Q: The target is a DUF1918 domain-containing protein from Actinomycetota.

Target sequence: MEIGTRVEVRNNFDHEWARGFEVIEVDMVSEEPAYRVKRTADGRPLPVWFTEDSIREERRGRGMWWV

Starting nanobody, numbered sequentially: QVQLQESGGGLVQAGGSLRLSCAVSGILVINSDMYWYRQAPGKQRELVAIIFPGGLILYADSAKGRFTISRDNTKNTVYLQMDNLKPEDTAVYYCNAYHRLIDYWGQGTQVTVSS

Computed backbone of the complex, before any changes:
Amino acid sequence: MEIGTRVEVRNNFDHEWARGFEVIEVDMVSEEPAYRVKRTADGRPLPVWFTEDSIREERRGRGMWWV
Amino acid sequence: QVQLQESGGGLVQAGGSLRLSCAVSGILVINSDMYWYRQAPGKQRELVAIIFPGGLILYADSAKGRFTISRDNTKNTVYLQMDNLKPEDTAVYYCNAYHRLIDYWGQGTQVTVSS
């Protein structure tokens, strides 16, 4: 996933996906990629790194296209 | 005016537990992004945990499995339960609220974990 990708994220304990984030930083130094995101509604960067298990691409306009 | 007051810090032996509290006035914790950060001497301040208004909770890797963030909306208070404490958890712990584009900070509470 690249900088600017719209994503969903989840926490460790209920595993529910939360929408409304965008990738702002990718770290490839470790064994797997880690990502930082911002909340799109207000641009607030989250001070947490997400591994691939905790982040996925959000499909743009999917629900609107089916109406 | 907005105030954040941390409490519950102290000296504890390794393997012990502490519960930190952040009492908030001037804003509602249910309507704010609520954070715990910590800073050890000579180190940069690091995230510990977040609870968002909608109930999403996120932890830094150093806190996963040992620390639990929670809130009591009737007392307008956020908590950090810290279990299985280690000497490397020694730091000043800070409560931070982000509300309507403004960051508010408490003064911090010292946690010291002895071996």

A: All structures and outcomes here are computed rather than measured, so any effect on binding may be mistaken.

Q: The first step mutates the nanobody's tyrosine 98 to valine. In CDR3, Tyr98 lies against the target's Arg44. What happens?

A: It scores below the starting design, our reference, and has no reliable binding pose. Valine probably lacks the reach and flat face to support an arginine.

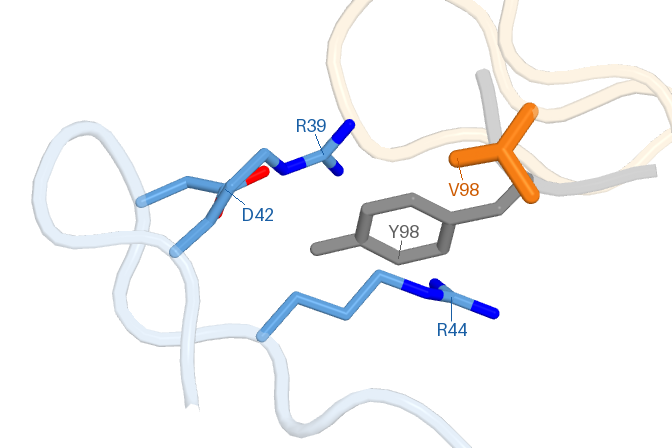
Tyrosine 98 to valine near target Arg39, Asp42 and Arg44, with the old side chain gray, the new one orange and target residues blue. These views use one predicted model apiece and draw its polar contacts as dashes; only those that persist from model to model count as bonds in the text.

Q: In CDR2, Leu56 touches the target's Asn11 and Ala18. What about leucine 56 to isoleucine?

A: The score falls below the reference, and the pose becomes uncertain. Isoleucine is equally hydrophobic but branches nearer the backbone, so shape seems to matter here.

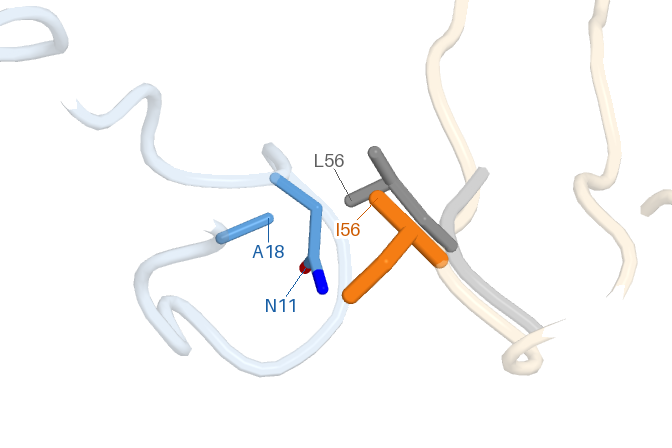
Leucine 56 to isoleucine, beside target Asn11 and Ala18.

Q: And tyrosine 98 to tryptophan, keeping an aromatic next to target Arg44?

A: That scores below the reference, with no dependable placement. Aromaticity is apparently not enough: the bulkier ring may fit poorly, and it lacks tyrosine's hydroxyl.

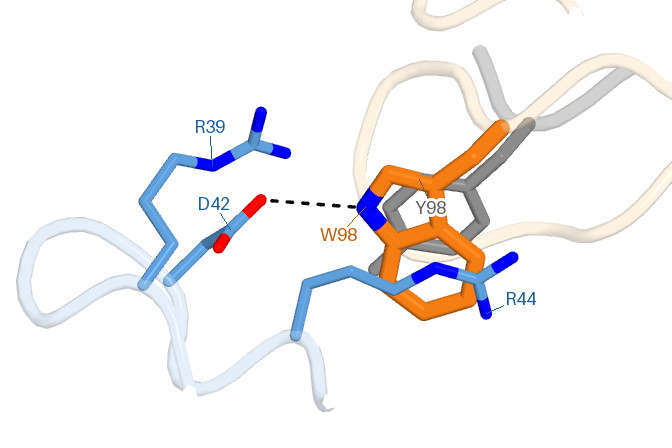
Tyrosine 98 to tryptophan, near target Arg39, Asp42 and Arg44.

Q: Its CDR3 neighbor His99 has no consistent contact with the target. How does histidine 99 to leucine fare?

A: It scores about level with the reference and is not kept. Leucine finds no lasting partner either, which probably explains the tolerance.

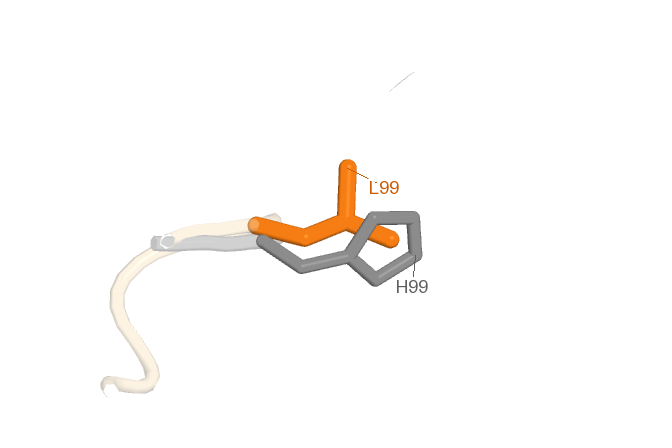
Histidine 99 to leucine, with no target residue close enough to draw.

Q: Leu58 in CDR2 rests on the target's Asn11 and Phe50. What does leucine 58 to alanine do?

A: The variant lands below the reference, without a trustworthy pose. A lone methyl group likely cannot cover the hydrophobic ring of Phe50.

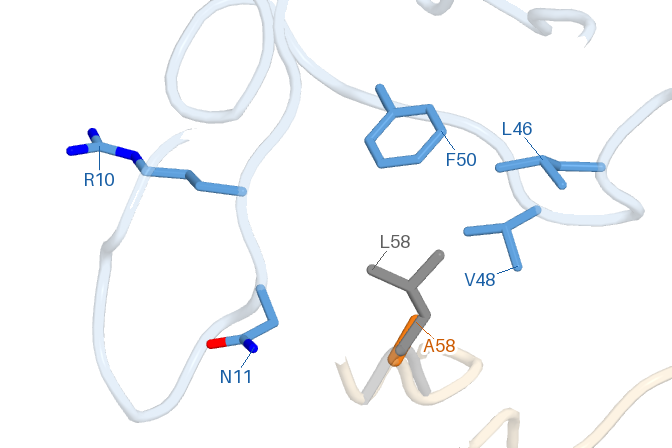
Leucine 58 to alanine, laid onto the earlier pose, with target residues including Asn11 and Phe50.

Q: In CDR1, Tyr35 hydrogen-bonds to target Arg44 and leans on target Pro47. What about tyrosine 35 to phenylalanine?

A: It scores below the reference, and how it docks is unclear. Only the hydroxyl is removed, suggesting that the hydrogen bond matters beyond the ring's packing.

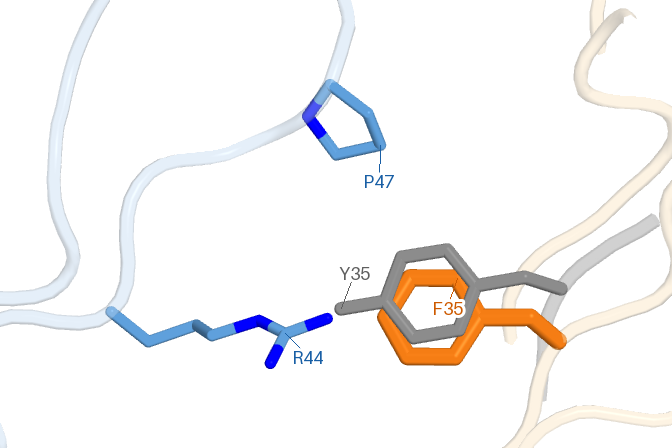
Tyrosine 35 to phenylalanine, beside target Arg44 and Pro47.

Q: Asp103 in CDR3 forms a salt bridge with that same arginine. What follows from aspartate 103 to glycine?

A: A score below the reference, and no settled pose. Glycine gives up the negative charge that complements Arg44 and may also loosen the loop.

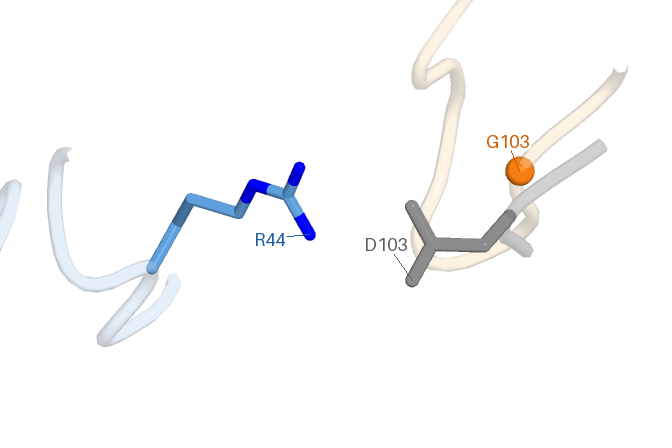
Aspartate 103 to glycine, beside target Arg44.

Q: What if the ring against target Arg44 is replaced through tyrosine 98 to arginine?

A: This scores below the reference and yields no convincing complex. Besides losing the ring, it puts a positive charge near the target's, probably an added penalty.

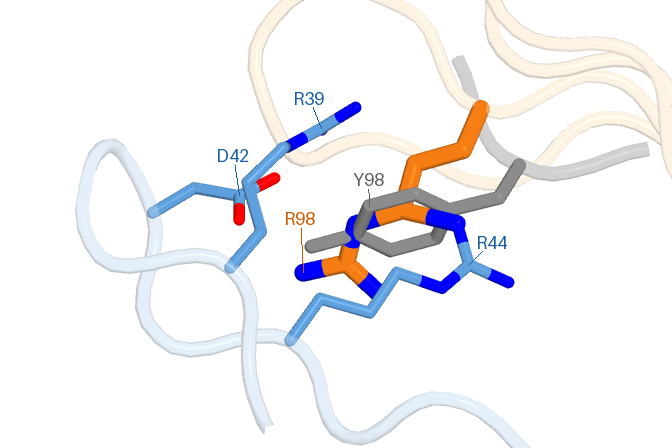
Tyrosine 98 to arginine, near target Arg39, Asp42 and Arg44.

Q: Back at the contact with target Asn11 and Phe50, how does leucine 58 to threonine do?

A: It comes in below the reference, its placement unresolved. Like alanine, threonine is shorter and less hydrophobic than leucine, so this spot seems to need nonpolar reach.

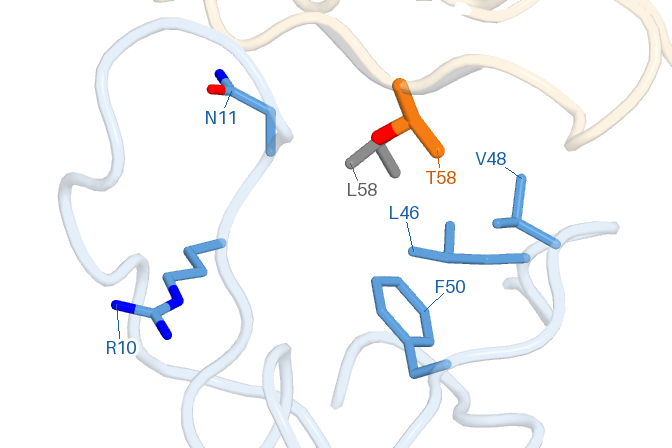
Leucine 58 to threonine, laid onto the earlier pose, with target residues including Asn11 and Phe50.

Q: Ile102 in CDR3 makes no persistent target contact. What about isoleucine 102 to arginine?

A: The score is essentially unchanged, so the reference stands. Arginine does not engage the target either, and presumably sits far enough away for its charge to matter little.

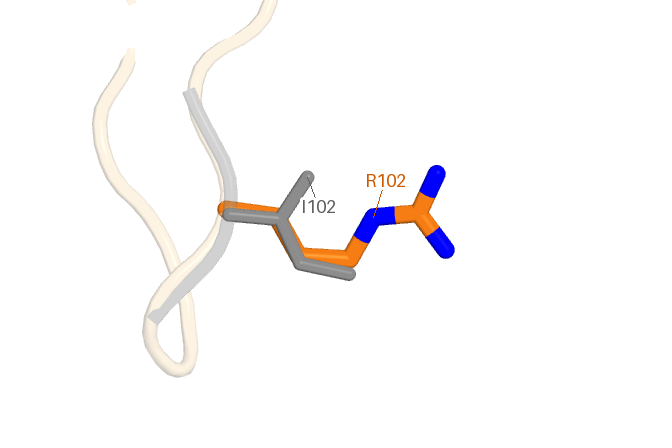
Isoleucine 102 to arginine, with no target residue near enough to show.

Q: Asp33 in CDR1 makes a salt bridge with target Arg39. What is the effect of aspartate 33 to tyrosine?

A: It drops below the reference, leaving the pose in doubt. Tyrosine can stack against arginine, but here a bulky neutral ring seems a poor substitute for a compact opposite charge.

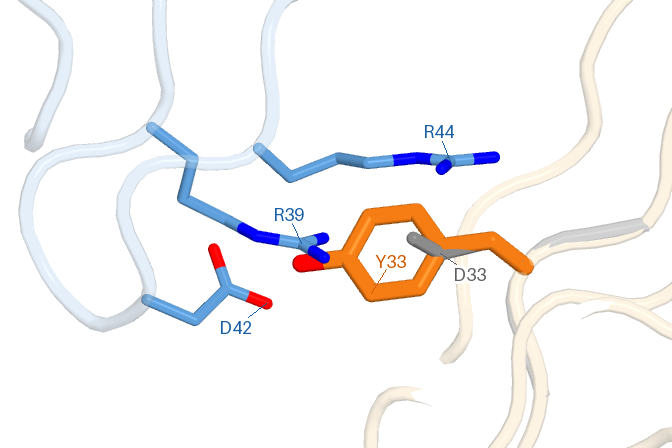
Aspartate 33 to tyrosine, laid onto the earlier pose near target Arg39, Asp42 and Arg44.

Q: And isoleucine 102 to valine, trimming that non-contacting side chain?

A: It roughly ties with the reference and is not carried forward. Valine also stays clear of the target, consistent with a permissive position.

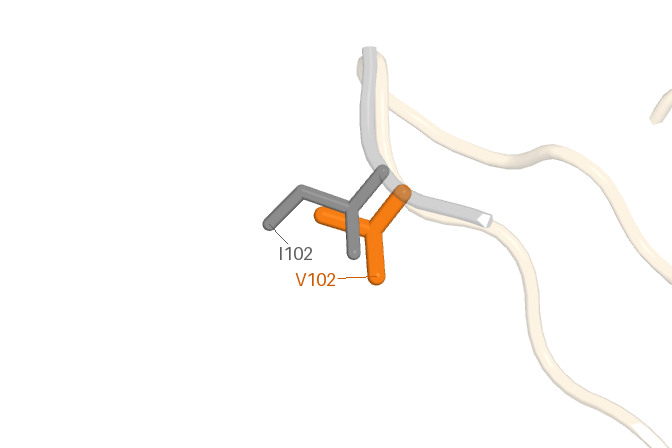
Isoleucine 102 to valine, with no target residue in drawing range.

Q: Tyr59 in CDR2 has no regular partner on the target. What does tyrosine 59 to asparagine bring?

A: It scores above the reference and takes its place. Asn59 makes a hydrogen bond with target Asn12 that involves the backbone. Nearby, the nanobody's Ile57 gains a backbone-to-backbone hydrogen bond with Asn12, and its Leu56 now also touches target Val9 and Phe21. The smaller, polar residue may let this stretch of CDR2 settle closer to the target.

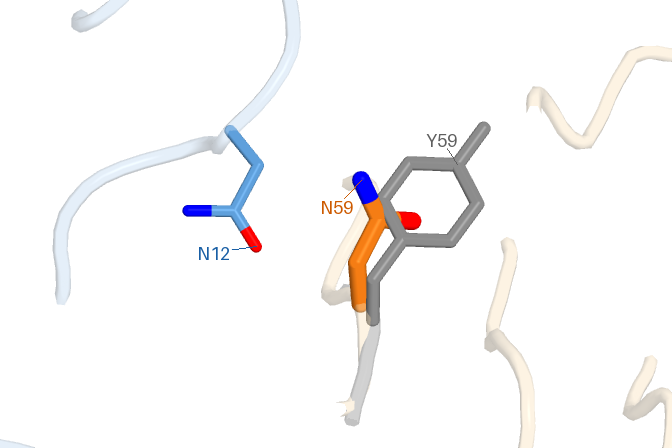
Tyrosine 59 to asparagine, beside target Asn12.

Q: With Asn59 in place, Tyr98 still meets target Arg44. What about tyrosine 98 to glutamine?

A: That scores far below the new reference, with no credible pose. Glutamine can hydrogen-bond but has no aromatic face. Taken with valine, tryptophan and arginine, it suggests the site favors tyrosine's particular ring size and chemistry.

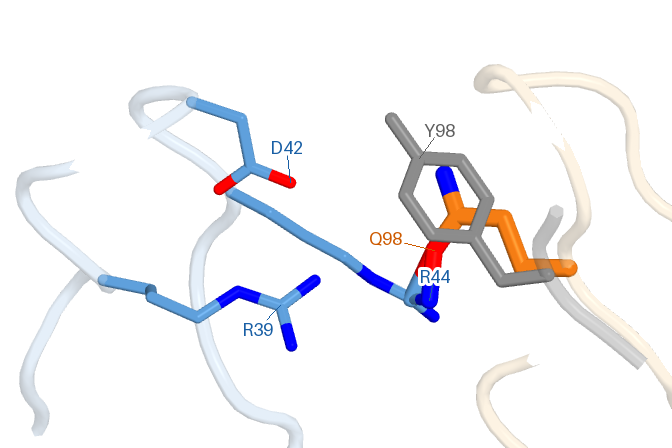
Tyrosine 98 to glutamine, near target Arg39, Asp42 and Arg44.

Q: Arg100 in CDR3 holds no stable contact with the target. How does arginine 100 to alanine fare?

A: The variant rises above the reference and becomes the new one, keeping Asn59. Alanine makes no stable contact either, so the contacts do not explain the gain. Less positive charge on a loop that faces a target arginine is one possibility.

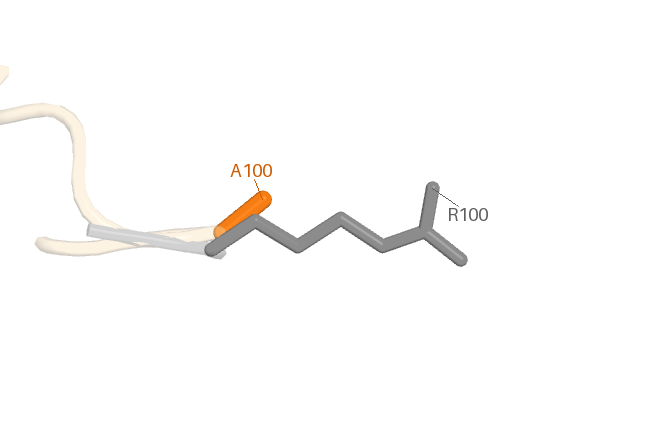
Arginine 100 to alanine, with no target residue close enough to appear.

Q: Phe52 in CDR2 sits against target Leu46. What happens with phenylalanine 52 to leucine?

A: It scores above the reference and is kept. Leu52 only grazes the target's Phe21, Arg39 and Leu46, while the nanobody's Asn59 loses some packing against target Asn12 but retains its hydrogen bond. Leucine may be easier to accommodate than a rigid ring, though these contacts give no clear reason.

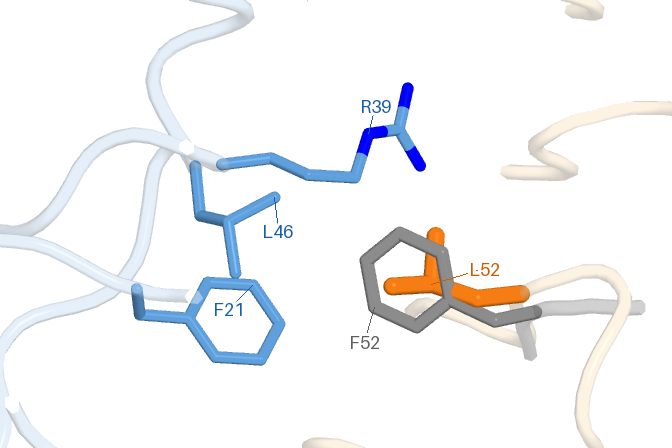
Phenylalanine 52 to leucine, among target Phe21, Arg39 and Leu46.

Q: Which design is best overall?

A: The one combining tyrosine 59 to asparagine, arginine 100 to alanine and phenylalanine 52 to leucine. It scores far above the start, and its interface is predicted with confidence.

Final sequence: QVQLQESGGGLVQAGGSLRLSCAVSGILVINSDMYWYRQAPGKQRELVAIILPGGLILNADSAKGRFTISRDNTKNTVYLQMDNLKPEDTAVYYCNAYHALIDYWGQGTQVTVSS

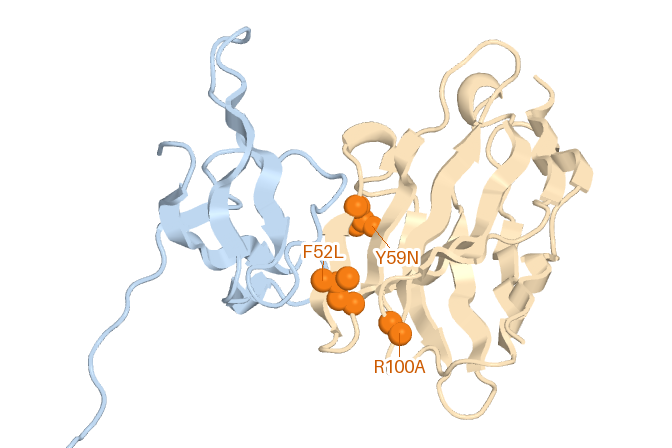
The whole final complex, target pale blue and nanobody pale orange, with side chains that differ from the start as orange spheres.

Q: What does this target want from a binder?

A: The predictions favor acidic and tyrosine partners for its arginines. The nanobody's Asp33 pairs with target Arg39, while Asp103, Tyr35 and Tyr98 meet target Arg44 with a charge, a hydrogen bond and a ring.

They also favor well-fitted hydrophobic side chains: nanobody Leu56 against target Val9, Asn11, Ala18 and Phe21, and nanobody Leu58 against target Phe50. The nanobody's framework Leu47 and CDR2 Ile50 cover target Pro47 and Val48, though neither is varied here.

CDR2 adds hydrogen bonds involving the backbone, from Gly55 to target Asn11 and from Ile57 and Asn59 to target Asn12, with Ile57 also touching target Phe13. Asparagine is preferred to tyrosine at nanobody position 59, leucine to phenylalanine at 52, and alanine to arginine at 100, while 99 and 102 tolerate the mutations tried.

The predictions argue against removing either aspartate, dropping Tyr35's hydroxyl, replacing Tyr98, shortening Leu58 or moving the branch of Leu56.